# Mutating a minibinder against a Salmonella invasion protein regulator

The target was an invasion protein regulator from Salmonella enterica, possibly just one domain of it. Its site was a largely basic surface of helices, strands and loops, and the binder was a 66-residue helical miniprotein.

Target sequence: MPHFNPVPVSNKKFVFDDFILNMDGSLLRSEKKVNIPPKEYAVLVILLEAAGEIVSKNTLLDQVWGDAEVNEESLTRCIYALRRILSEDKEHRYIETLYGQGYRFNRPVVVVSPPAPQPTTHTLAILPFRCRIRFNPRVCITLS

Starting binder: QSEEEEFEWFVDLAEPEQDPQDLAGMVSFLIEEGNKELARRIMRYLEENGRPEVAAELAKYRALLQ

The two are predicted to dock like this:
């Protein structure tokens, strides 16, 4: 029985090792809050959403900074801040640099999503150049 | 105190890194935090122990650390 609920979908959590990253901007380690600044949080979310796939430097710059005036130095500073926040060491490497390609998250991740508040809200579409809501092909013809 | 431990942490993090831009980012990170003394130590370490491409990439920070 579908329990349709318009509550936001921000209940997803990424769990890896003893960390929990919440979609409200918070990071926990062993259930204790860890400070994570907004840019570092945004980069970490993008890497986790990519589920171990490589994310290019340009993609990260575009999505987190949105402004082409920011150079790769801002991103690499952010990556090192993340490595410090995650307490990386020789045995625990979370962020892998793929020289010439980008970065990826290099540890097993569990995604915890409560089922109730996710009524397909934002997969509309493809954007929606006019799909109402369902997968009615007639509505989506103009997107092609 | 913890200063030597912090230096060793950065050295351990830098040791497997092959991307000269990411190693330069380490130095940039320390400069931005205002810890120029540690940045200078790390830069000297990387110049002495890293590949030539790393030293070339770090040259842009040399004036900032004078």

On the target, one helical stretch presented Glu73, Arg77, Tyr80, Arg83 and Arg84, with Lys57, Lys90, Thr97, Tyr99 and Tyr103 nearby. All structures and binding effects here were computed, and none was measured. Each variant was built on the incumbent, the best design so far, and compared with it. Mutations always refer to the binder.

## The binder's acidic contacts

E17L+E33D changed Glu17, which paired with target Arg83 and hydrogen bonded to Thr97, and Glu33, which paired with target Arg84. The predicted complex was looser than the incumbent's. No reliable pose emerged, but leucine cannot form a salt bridge, and aspartate may have lacked reach.

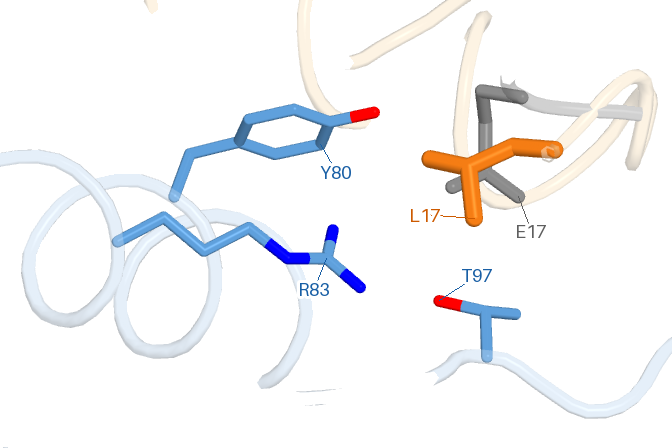
E17L is shown near Tyr80, Arg83 and Thr97, with the old side chain gray, the new one orange and target residues blue. Only one of the repeated predictions is pictured each time, with dashes for its possible hydrogen bonds; the text counts only contacts that most of the models share.

D12E+Q18V altered Asp12, which formed a salt bridge with target Lys90 and a backbone hydrogen bond with Arg93, and Gln18, which grazed target Tyr99. This variant was a weaker binder in the prediction. Its placement was uncertain, leaving the cause open.

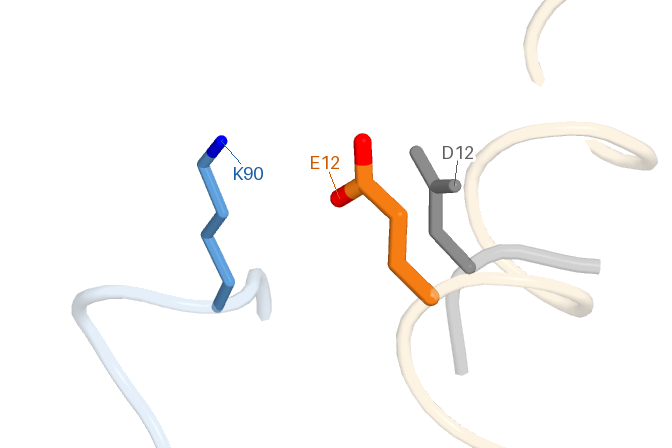
D12E is shown beside target Lys90.

E6D shortened Glu6, a partner of target Arg84 on the binder's first helix. Following this mutation, the binder was expected to hold about as tightly as the incumbent, which stayed. Asp6 kept the salt bridge, so either acid apparently sufficed.

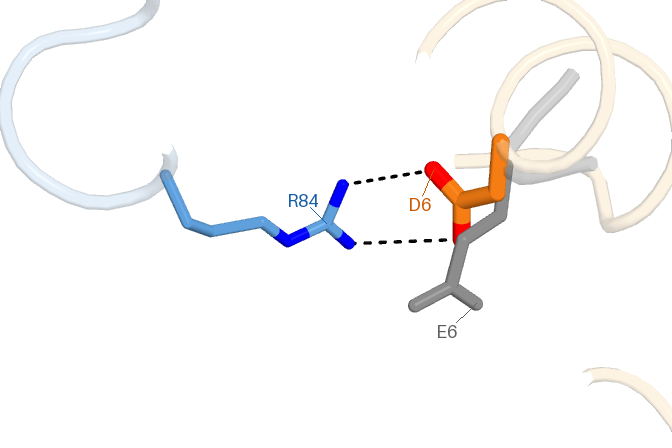
E6D is shown beside target Arg84.

P20V+E32L replaced Pro20, which lay against target Tyr99, and Glu32, which lay against target Arg77. The model said the pair weakened the interface. It offered no dependable pose, though losing proline may have loosened the start of the binder's second helix.

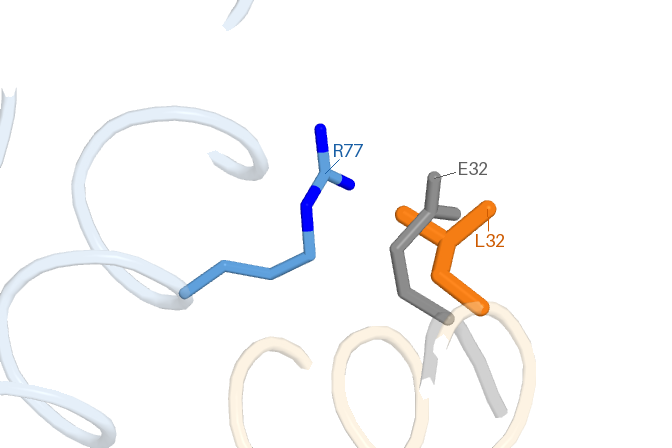
E32L is shown beside target Arg77.

D12F+E17Y put aromatic rings in place of the acids paired with target Lys90 and Arg83. Predicted binding worsened. The binder had no clear position, plausibly because two charge pairs had gone at once.

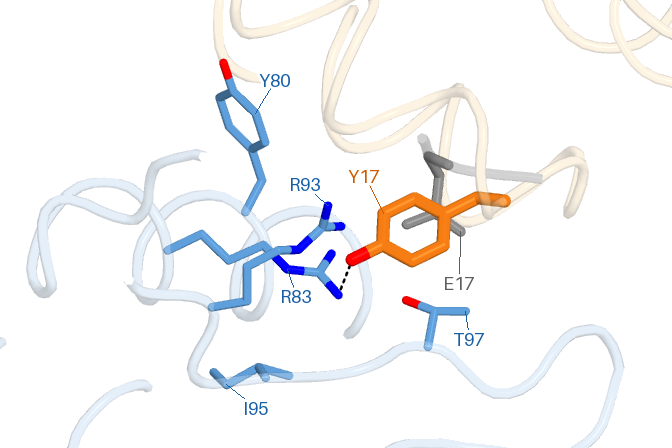
E17Y is shown with target Tyr80, Arg83, Arg93, Ile95 and Thr97.

E17V+D22P again replaced the partner of target Arg83, along with Asp22, which hydrogen bonded to target Thr97 and Tyr103 and, through the backbone, Tyr80. Set against the incumbent, this variant was a far weaker binder in the model. No trustworthy pose remained. Neither new side chain can hydrogen bond, and proline may also have distorted the helix.

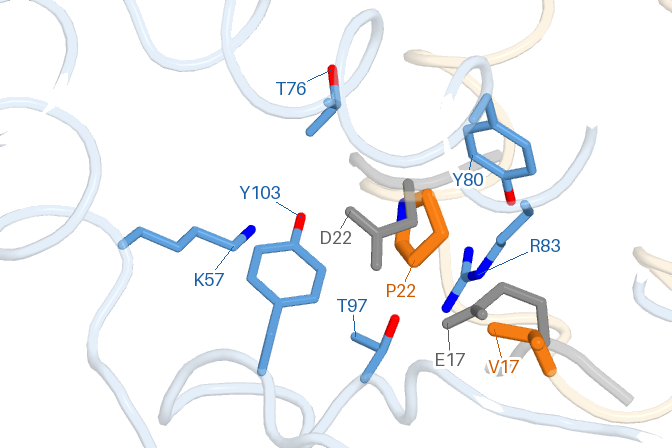
E17V+D22P, laid onto the earlier design's pose, is shown with target Lys57, Thr76, Tyr80, Arg83, Thr97 and Tyr103.

D12E+E33L lengthened the acid facing target Lys90 and removed one facing Arg84. The modelled complex was far looser, and its arrangement was unresolved. Both variants carrying D12E had now lost, hinting that length mattered at that position, although the mutation was never isolated.

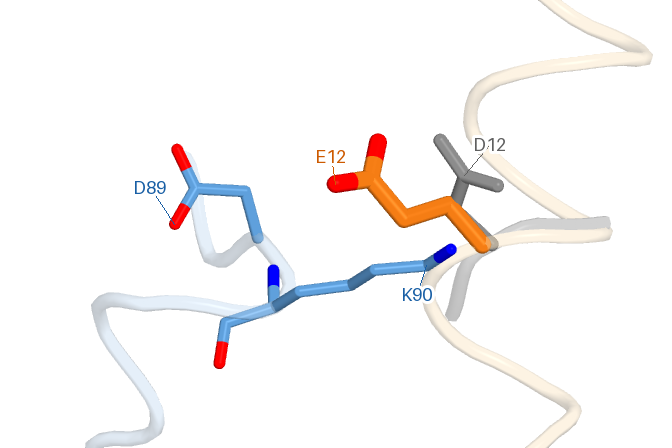
D12E, laid onto the earlier design's pose, is shown with target Asp89 and Lys90.

## Around the target's Tyr80 helix

S28D+F29L changed Ser28, hydrogen bonded to target Glu73 and Arg77, and Phe29, which covered target Arg77, Tyr80, Ala81 and Arg84. This variant was predicted to be a weaker binder. Asp28 paired with Arg77 but lost Glu73, perhaps through repulsion, while Leu29 reached only Arg77 and Tyr80. Binder Gln21 gained a hydrogen bond to target Glu72, but binder Glu17 lost Arg83 and Thr97, suggesting a shifted fit.

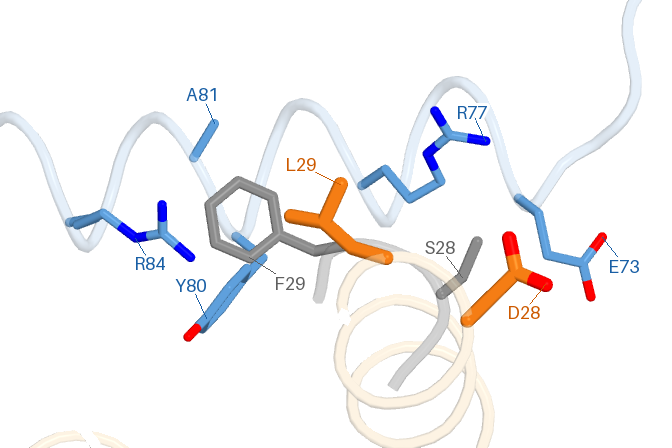
S28D+F29L is shown with target Glu73, Arg77, Tyr80, Ala81 and Arg84.

F10Y added a hydroxyl to Phe10, which only brushed target Arg84. The binder was expected to bind about as tightly afterward, and the incumbent stayed. Tyr10 remained peripheral, and a new salt bridge from binder Lys60 to target Glu73 brought no evident benefit.

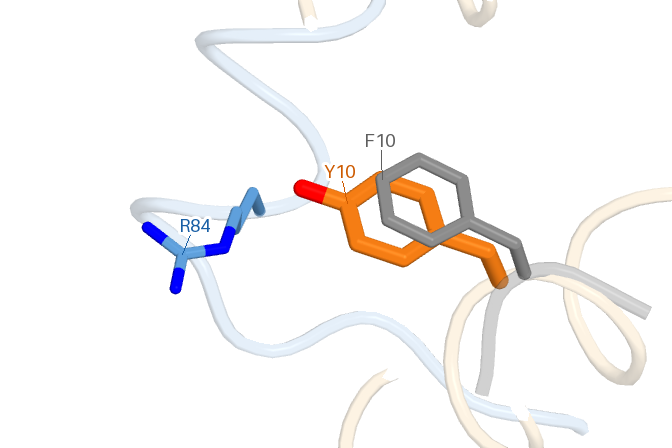
F10Y is shown beside target Arg84.

M26Q replaced a methionine resting on target Tyr80. According to the model, this weakened the interface. Gln26 still met the ring, but a polar amide probably suited it less well. The binder's first helix picked up other contacts, while binder Asp12 and Glu17 lost their salt bridges and Leu13 left target Arg83.

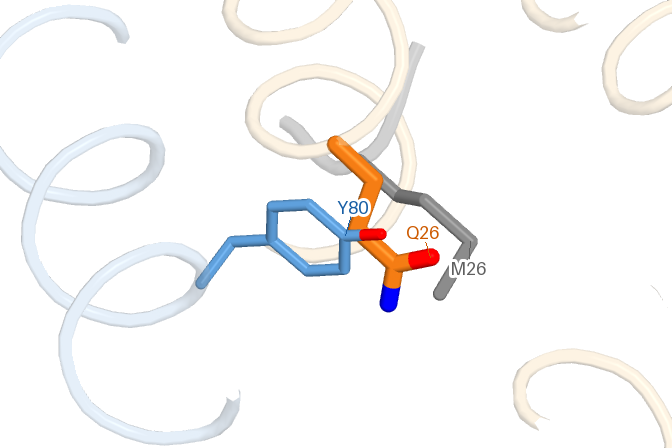
M26Q is shown beside target Tyr80.

L23K put a positive charge in place of a leucine that hardly reached target Tyr80. Computed binding improved, and this variant became the incumbent. Lys23 was just as marginal, so the contacts did not explain the gain.

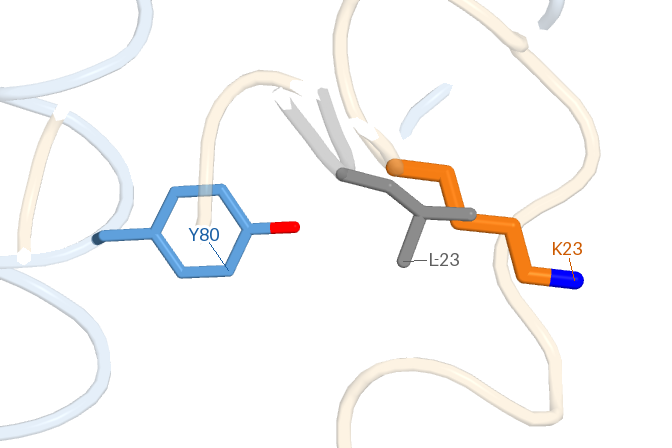
L23K is shown beside target Tyr80.

E6D+E32S shortened the glutamates that paired with target Arg84 and leaned on Arg77. Set against the L23K incumbent, this variant was a stronger predicted binder, and both mutations were kept. Yet both new residues only skimmed those arginines, and binder Phe29 and Glu33 lost their hold on Arg84. The earlier neutral result for E6D pointed tentatively to E32S, but the contacts offered no reason.

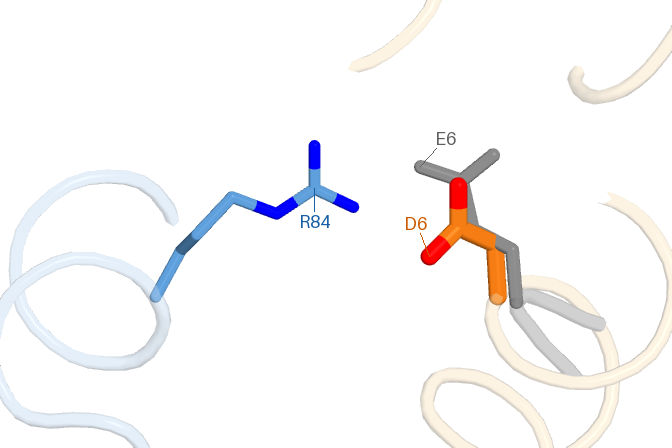
E6D is shown beside target Arg84.

F29Y added a hydroxyl to the ring now resting on target Tyr80 and Ala81. The predicted complex was about as tight as before, so the incumbent stayed. Tyr29 also reached target Arg77, and binder Asp22 gained a hydrogen bond to target Thr76. Either ring seemed to fit.

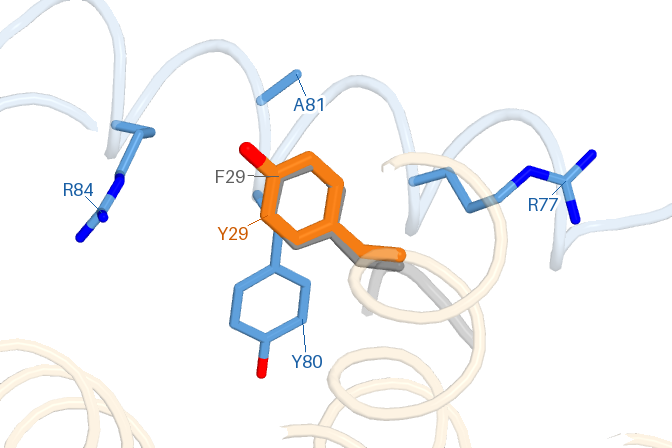
F29Y is shown with target Arg77, Tyr80, Ala81 and Arg84.

W9Q replaced Trp9, which lay across target Arg83 and Arg84 and hydrogen bonded to the backbone of Glu88. This variant was a far weaker binder in the model. Gln9 kept the hydrogen bond but lost both arginines, and new packing by binder Leu13 and Phe29 did not compensate. The indole's broad face against the arginines was probably what counted most.

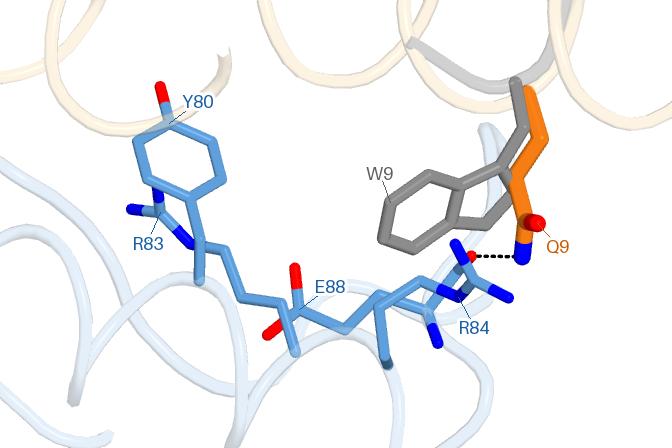
W9Q is shown with target Tyr80, Arg83, Arg84 and Glu88.

Q21K+F29Y combined the ring change over target Tyr80 and Ala81 with replacement of Gln21, which lightly touched target Lys57, Glu72 and Thr76. The binder was then expected to bind more tightly, and both mutations were carried forward. Tyr29 kept the old ring's contacts, and binder Trp9 gained packing on target Glu88. Since F29Y alone had been neutral, Q21K was the likely contributor, perhaps through attraction to target Glu72, though Lys21 only skirted it.

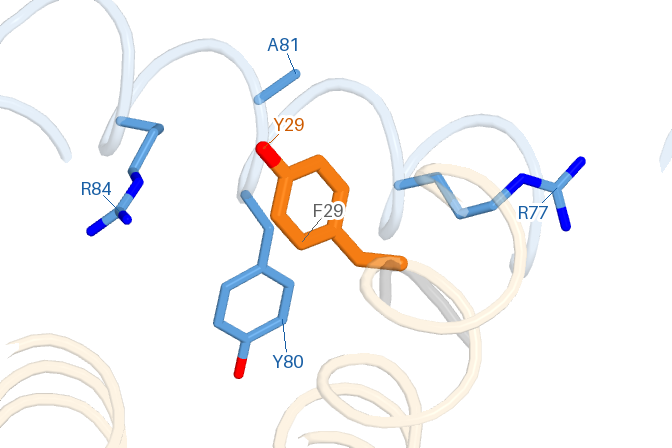
F29Y is shown with target Arg77, Tyr80, Ala81 and Arg84.

## The binder's loop and its flanks

P16L+L30I changed two residues without any lasting target contact. The model said the pair strengthened the interface, making this variant the incumbent. Leu16 now packed against target Arg93, while Ile30 stayed out of contact. Binder Asp22 lost its hydrogen bond to target Thr97 but packed on Thr76. Leucine against the arginine's aliphatic stem was a plausible explanation, though neither mutation was tested alone.

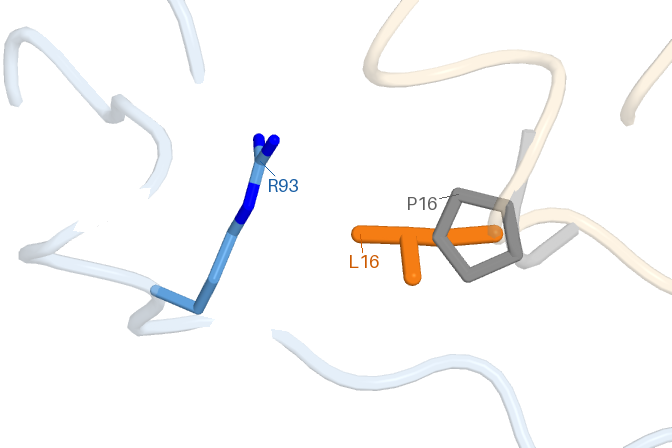
P16L is shown beside target Arg93.

D19E lengthened Asp19, which paired with target Lys57 and packed on Tyr99. Modelled binding worsened. Glu19 kept both contacts and added a hydrogen bond to the backbone of target Gly100. However, binder Pro20 left Tyr99, and binder Asp22 lost its Thr76 packing and Tyr103 hydrogen bond. The extra methylene probably pushed these neighbors out of place.

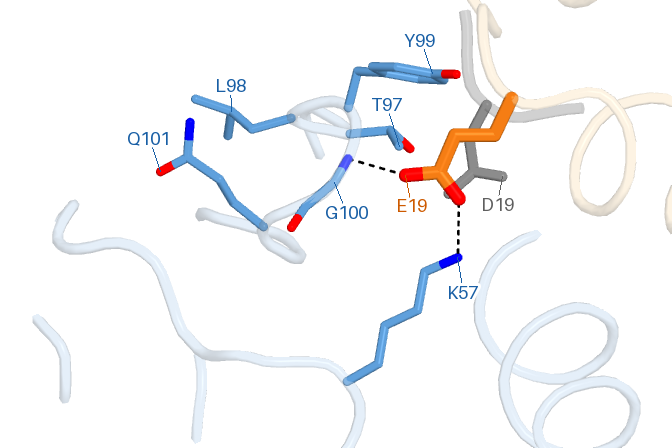
D19E is shown with target Lys57, Thr97, Leu98, Tyr99, Gly100 and Gln101.

F10I+D19E joined the same change at the Lys57 contact to replacement of Phe10, which no longer touched the target consistently. Set against the incumbent, this variant was a far weaker predicted binder, with no credible pose. The drop exceeded that of D19E alone, so the ring, which tyrosine had replaced harmlessly, may have supported the binder's own fold.

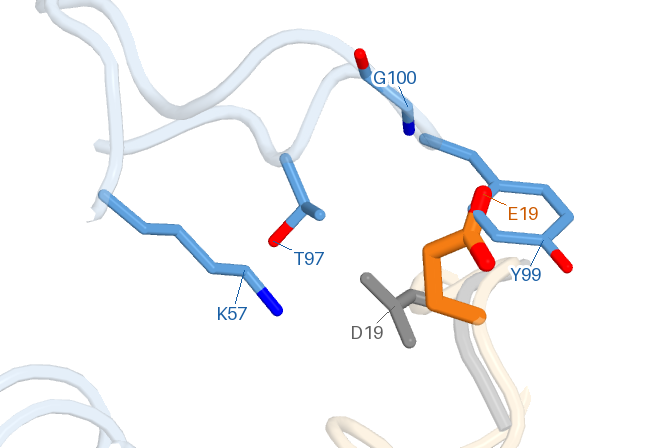
D19E, laid onto the earlier design's pose, is shown with target Lys57, Thr97, Tyr99 and Gly100.

## The whole interface

The best design carried E6D+P16L+Q21K+L23K+F29Y+L30I+E32S. It was predicted to bind far better than the starting binder, with a confidently modelled interface.

Final binder: QSEEEDFEWFVDLAELEQDPKDKAGMVSYIISEGNKELARRIMRYLEENGRPEVAAELAKYRALLQ

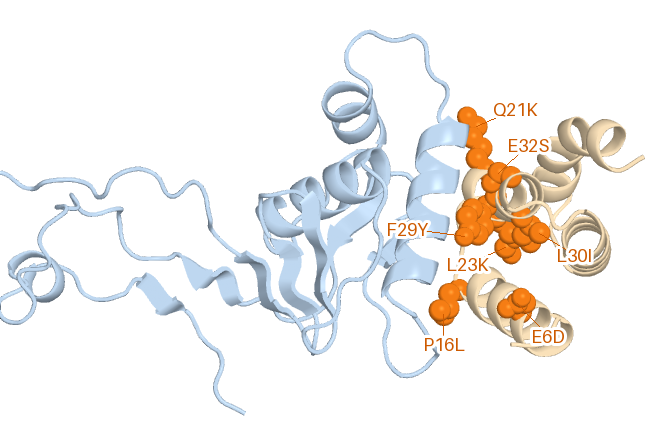
The final complex is shown with the target pale blue, the binder pale orange and side chains that differ from the start as orange spheres.

The predictions favored large nonpolar side chains along the target's Tyr80 helix. Binder Trp9 covered Arg83 and Arg84, Leu13 and Met26 met Tyr80, and an aromatic residue at 29 lay over Arg77, Tyr80 and Ala81. Beside them, binder Leu16 reached target Arg93 and Pro20 rested on target Tyr99.

They also favored keeping acids opposite the target's positive charges: binder Asp12 with Lys90, Glu17 with Arg83, either acid at 6 with Arg84, and Asp19 and Asp22 with Lys57. Binder Asp22 also hydrogen bonded to target Thr76 and Tyr103, while Ser28 bridged target Glu73 and Arg77, and Tyr61 met Glu73. At the margins, the preferred designs had lysines at binder positions 21 and 23 and serine at 32.

The clearest things to avoid, by these predictions, were glutamine at binder positions 9 or 26 and the longer acid at 19. Changes at 12, 17, 20, 22, 28 and 33 also fared badly, but only as parts of double mutations, so their individual costs remained uncertain.